Designing a minibinder against a RelE/ParE family toxin

The target is a type II toxin-antitoxin system RelE/ParE family toxin from Pseudomonadaceae.

Target sequence: MSKSIRLRPEVEAELEAAIDWYEACAPGLGSDFIRAVEASLASIERNPEYYQIVFDTARRALLRRFPYALIYSIEPDAIVIVACLHTRQNPDRWQQRVE

Starting binder: MKKKDKKKRKKKLKEVKEIKRFWEELTDLVDELEEVVMEASNKGDISAEDVEIAQDLFDEFYEIAGDFIITLEIFEKILEKLEEEE

Modelled complex:
């Protein structure tokens, strides 16, 4: 069976910040960002082992239409999203979150 | 605002929308191609090495396209706002 997706607390804060920033740029752009995240989460859930490992056990799935990536790891009982960061951000910001 | 300036700004807005749509359509096509690669990988129809090469190319495209699409979204909204303030 497919594993449930869980978000680390850091990701919830990162998503909220990105959503707020895009909505401040233009009305509705924050909602577009949410939809892009949801589409990428669905793709990860369908094919969790497809995306490349980029550090230790962490894999990276890029969003469509936004310059952001979801970083995730597969655990025995869940797919855990460990970061949602701009593609040009330094990986140091999330690598310590990977066990 | 002079009529010539308003027409120039309106033409620029139309051009921005067209270029944005082009990049969005390209992104949709590349996403569809990646789904073909995902399916082939799941079936074992292509090597792991070839999947990795394809993934690197997809990722490079998504990074570039994402930057352009968002830049054009923001510019479109700026131009629309300027038209509303006349």

Every structure here is a computed model, and every effect on binding is a prediction rather than a measurement.

We begin with M38→V + F58→W in the binder, and the predicted effect is strongly negative. M38, on the first helix, lies against the target's Y50 and Y51, while F58, on the second, only grazes Y50. The variant has no reliable bound model, so there are no new contacts to explain the loss. We keep the starting design.

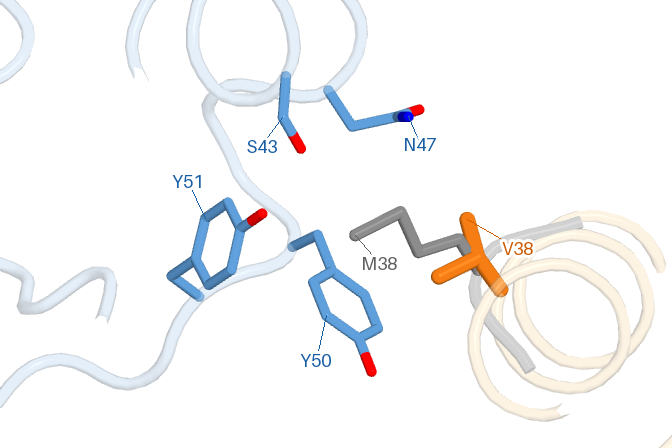
Binder mutation M38→V near target N47, Y50 and Y51, with the old side chain in gray, the new one in orange and target residues in blue. These views use one predicted model apiece and draw its polar contacts as dashes; some don't hold up in repeat predictions, and the text doesn't count them.

With I70→V + K77→H, the modelled interface improves. On the binder's second helix, the smaller valine keeps the target's Y22 and F66 but lets go of L29. Histidine keeps lysine's contact with target A26 and adds P27. A ring may suit that small nonpolar patch, though either mutation could account for the gain. Both go forward into the best design so far.

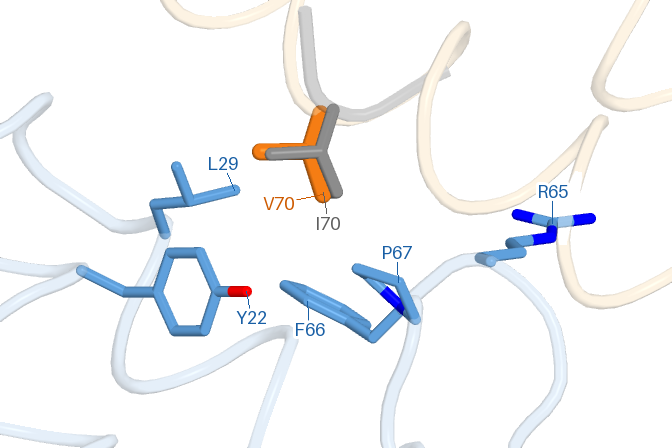
Binder mutation I70→V with target Y22, L29, F66 and P67.

M38→L + V51→M is predicted to bind much worse and is set aside. In the best design so far, M38 reaches the target's N47, Y50 and Y51, whereas leucine reaches only Y50. The new methionine at binder position 51 presses on Y50, which valine hardly met. Lost coverage or crowding around this tyrosine could be responsible.

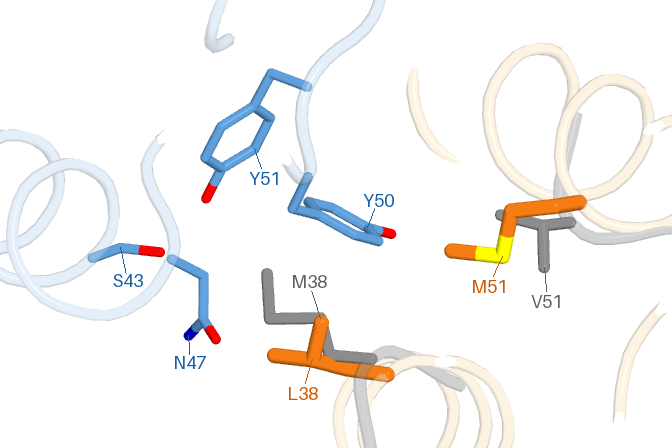
Binder mutations M38→L + V51→M beside target N47, Y50 and Y51.

For E24→N + F58→P, the modelled interface deteriorates sharply, and neither mutation is kept. Binder E24 rests against target R65, and asparagine removes its complementary charge. Proline probably disrupts the second helix, since it lacks the backbone NH that helical hydrogen bonding needs. With no dependable placement of the binder, these remain inferences.

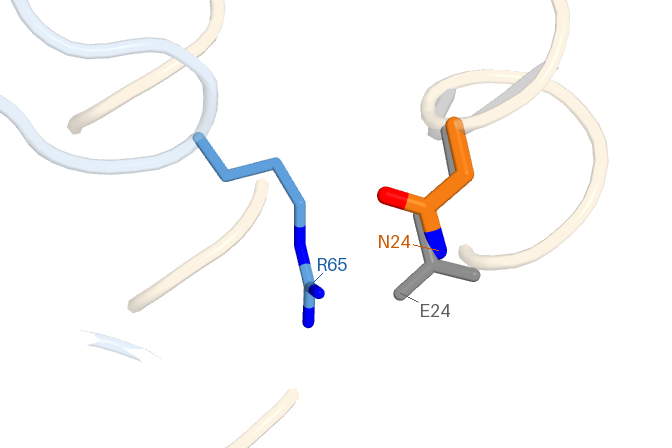
Binder mutation E24→N next to target R65.

E52→K + E73→D leaves predicted binding about the same, so we do not adopt it. The binder's new lysine hydrogen-bonds to target Q52, which glutamate only brushed, and binder E24 gains a salt bridge to target R65. At position 73, aspartate still touches the target's L29 and still puts a negative charge near its D32. Shortening the acid leaves that mismatch in place.

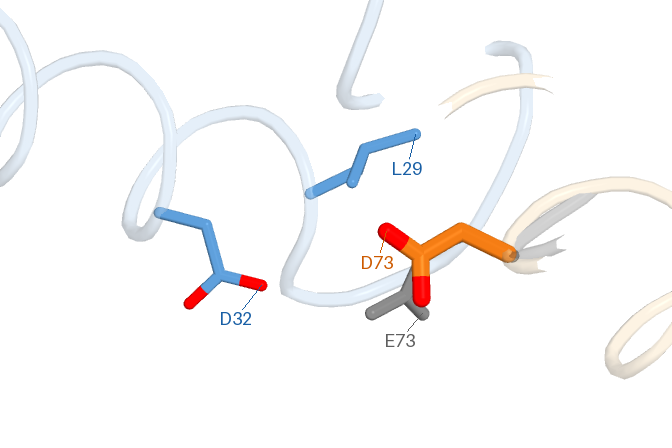
Binder mutation E73→D with target L29 and D32.

Next is M38→W + Q55→F, whose predicted effect is heavily negative. Binder Q55 normally hydrogen-bonds to the backbone of target Y50 and lies against Y50 and Q52. Phenylalanine cannot make that bond, and both new rings may crowd the region around Y50. The models give no trustworthy complex to confirm this, and the variant is dropped.

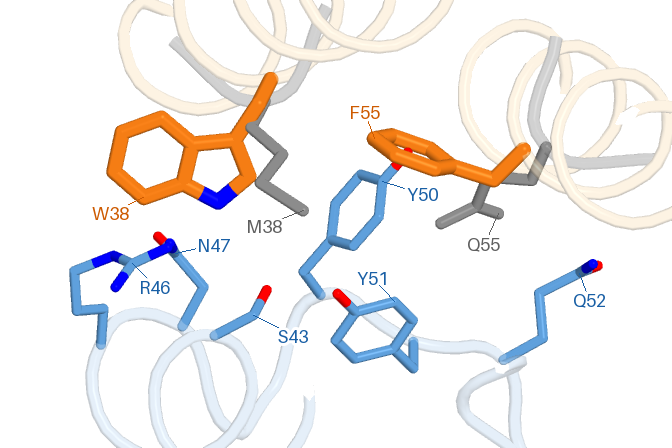
Binder mutations M38→W + Q55→F, laid onto the earlier design's pose, near target N47, Y50, Y51 and Q52.

D59→W + H77→Y is predicted to bind worse, and we discard it. Tryptophan spreads over the target's R60, L62, A69 and T87, but gives up the salt bridge from binder D59 to R60. Tyrosine meets target A26 and P27 just as histidine does. The lost charge pair is a plausible cause, which neither the broader packing nor new polar contacts from binder E24 and E52 seem to offset.

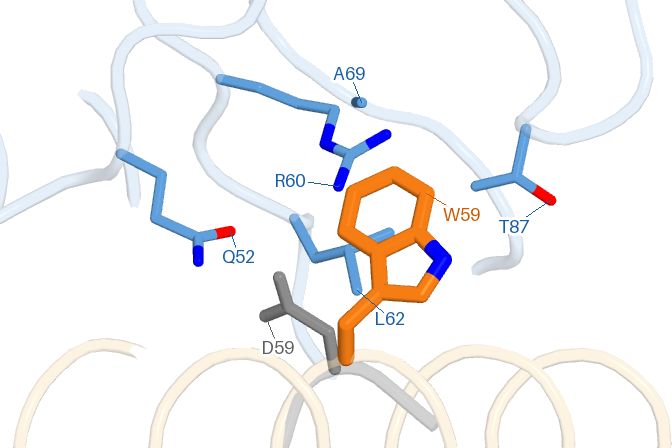
Binder mutation D59→W with target R60, L62, A69 and T87.

With D31→R + Q55→R, predicted binding falls steeply and no convincing bound arrangement emerges. Binder D31 forms a salt bridge with target R64, so arginine here would probably bring repulsion. The other arginine replaces the glutamine that bonds to the target's Y50 backbone. We cannot divide the loss between them, and we keep neither.

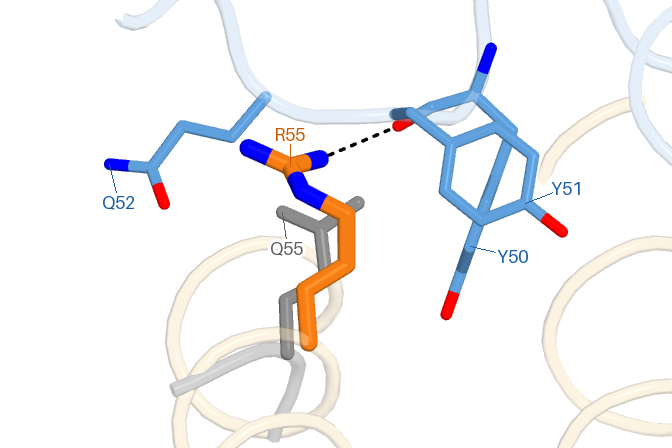
Binder mutation Q55→R beside target Y50, Y51 and Q52.

For E24→D + E73→K, the predicted effect is positive. Binder D24 turns a simple contact with target R65 into a salt bridge and a backbone hydrogen bond. Binder K73 keeps its contact with target L29 and now forms a salt bridge with D32, replacing like charges with opposite ones. Binder T27 and I74 also settle against target R65 and L29, respectively. Better charge pairing is a reasonable explanation, though neither mutation is tested alone. Both join the best design so far.

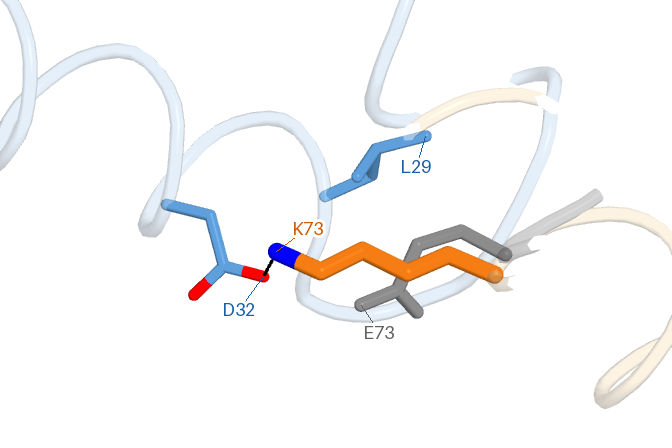
Binder mutation E73→K with target L29 and D32.

F58→L + E86→D makes no appreciable difference to the modelled interface and is not retained. Leucine skims target Y50 as phenylalanine does, and the binder's last residue has no lasting target contact in either form. Position 58 apparently does not need an aromatic ring.

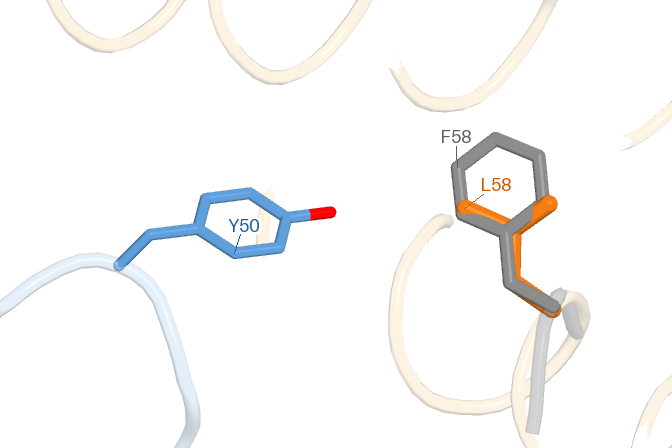
Binder mutation F58→L near target Y50.

The modelled interface deteriorates badly with Q55→I + V70→F, which we leave behind. Isoleucine still lies against target Y50 and Q52 but cannot hydrogen-bond to the Y50 backbone. Phenylalanine keeps target Y22 and reaches C25 and L29 while losing F66. Other contacts shift both ways: binder D31 gains a salt bridge to target R65, for instance, while binder E63, D67 and I74 lose packing. The larger ring may be displacing the second helix, and the missing hydrogen bond may also matter.

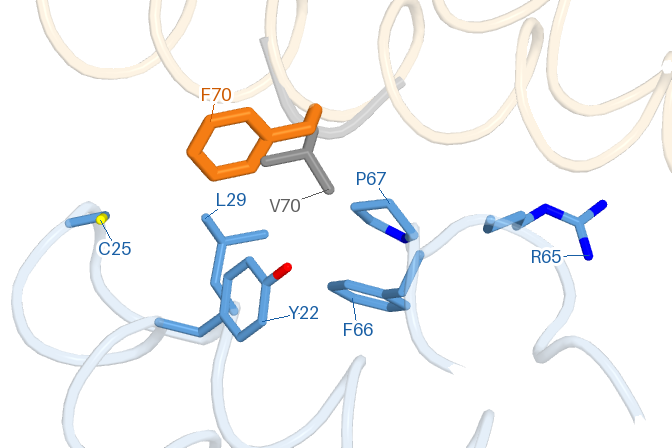
Binder mutation V70→F with target Y22, C25, L29 and F66.

E52→K + D67→E is predicted to bind about equally well, and the best design so far stands. Lysine again hydrogen-bonds to target Q52. The longer acid at binder position 67 stays against target P67 but loses the salt bridge to R88. The effects may cancel, or both may be small.

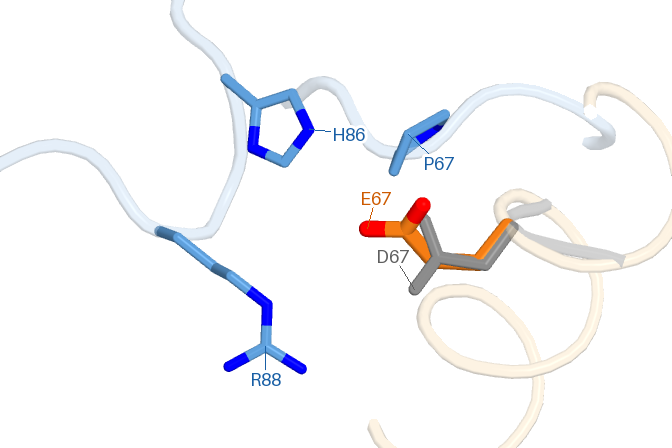
Binder mutation D67→E with target P67, H86 and R88.

Y62→N + I69→Y has a large negative predicted effect and is not carried forward. Binder Y62 lies across the target's L62 and R64 and hydrogen-bonds to R64, while the short asparagine retains only L62. The new tyrosine at 69 keeps target R65, adds F66 and hydrogen-bonds to D32, but binder D67 and I74 lose packing. Losing the hold on R64, or fitting extra bulk at 69, may outweigh these additions.

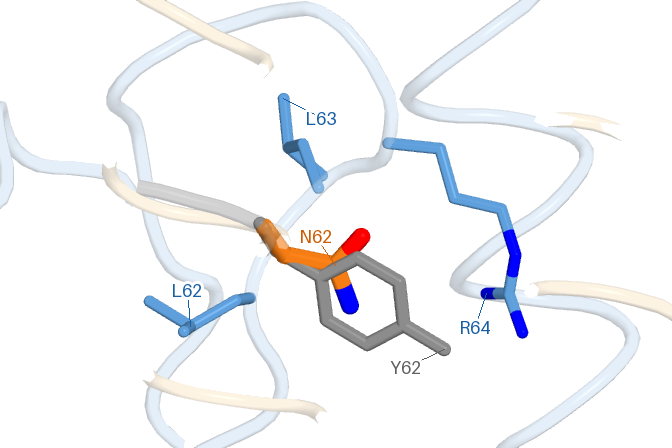
Binder mutation Y62→N beside target L62, L63 and R64.

With M38→I + D67→Y, predicted binding is essentially unchanged, so we take neither. Isoleucine keeps target Y50, trading Y51 for N47. Tyrosine at binder position 67 lies against the target's P67, H86 and R88, with a hydrogen bond to R88 in place of the salt bridge. Methionine at 38 is therefore replaceable, at least in this pairing, and lost Y51 contact may not by itself explain the leucine variant.

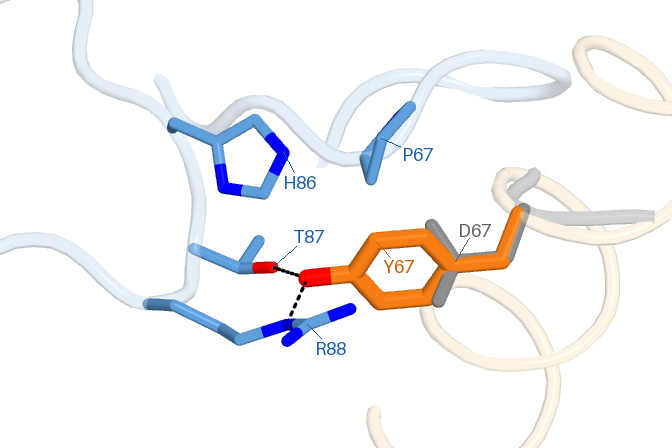
Binder mutation D67→Y with target P67, H86, T87 and R88.

The predicted effect of M1→N + T27→V is neutral, and these mutations are also left out. The binder's first residue stays clear of stable contact with the target. Valine, close to threonine in shape, rests on target R65 in the same way, although binder D31 loses its packing against target R64. The hydroxyl at position 27 seems dispensable.

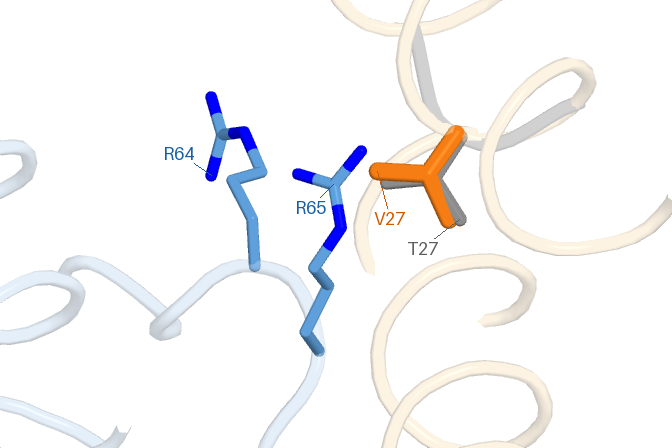
Binder mutation T27→V near target R64 and R65.

T27→Y + Q55→V is predicted to bind far worse and is dropped. Tyrosine extends from target R65 to R64 and hydrogen-bonds to the R65 backbone, and binder M38 and V51 pick up packing too. Valine keeps target Y50 and Q52 but loses the bond to the Y50 backbone. Every variant replacing binder Q55 fares much worse in the models, which suggests that this bond matters, although each carries a second mutation.

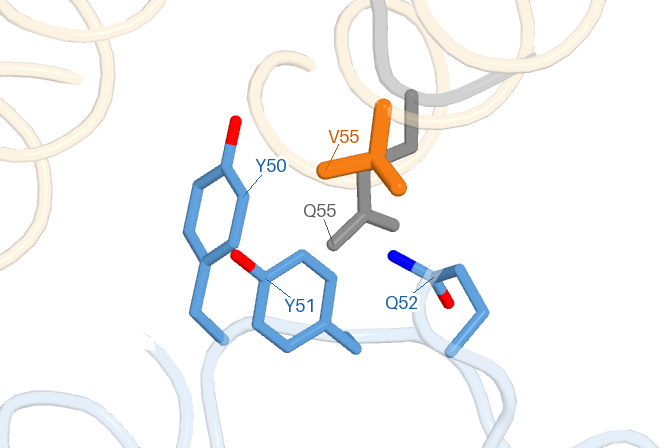
Binder mutation Q55→V with target Y50, Y51 and Q52.

The best design overall carries E24→D + I70→V + E73→K + H at position 77 in place of K. It is predicted to bind far better than the start, with a confidently modelled interface.

Final binder: MKKKDKKKRKKKLKEVKEIKRFWDELTDLVDELEEVVMEASNKGDISAEDVEIAQDLFDEFYEIAGDFIVTLKIFEHILEKLEEEE

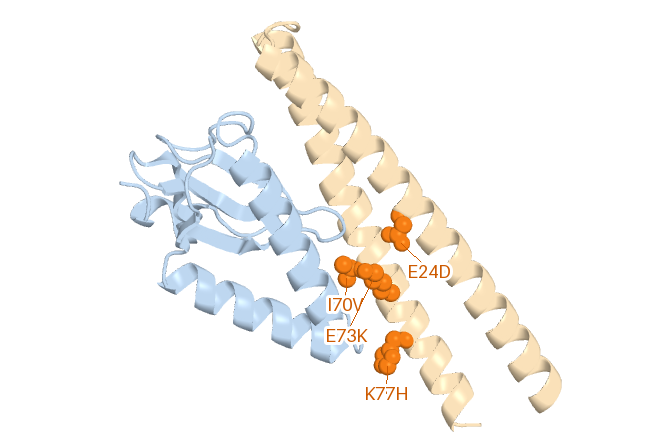
The whole final complex, with the target in pale blue, the binder in pale orange and side chains that differ from the start as orange spheres.

What does this target want from a binder? The predictions favor acids facing its arginines: binder D24 and D28 at R65, D31 and E34 at R64, E35 at R46, and D59 at R60. Binder D67 pairs with target R88, though that salt bridge appears replaceable. Opposite the target's D32, the favored charge reverses, with lysine at binder position 73.

Around target Y50, the models favor glutamine at binder position 55 for its backbone hydrogen bond, and methionine at 38, with isoleucine tolerated in one pairing. They also favor keeping binder Y62 across target L62 and R64. Farther along the second helix, modest side chains suit the nonpolar surface, with binder V70 on target Y22 and F66, I74 on C25 and L29, and H77 on A26 and P27.

Since every variant combines mutations, the warnings are inferences. The predictions argue against replacing binder Q55 or Y62, removing the acids at 31 or 59, placing proline in the second helix, and putting large rings at 38 or 70. In these models, extra contacts often bring no benefit when a well-placed hydrogen bond or charge pair is lost along the way.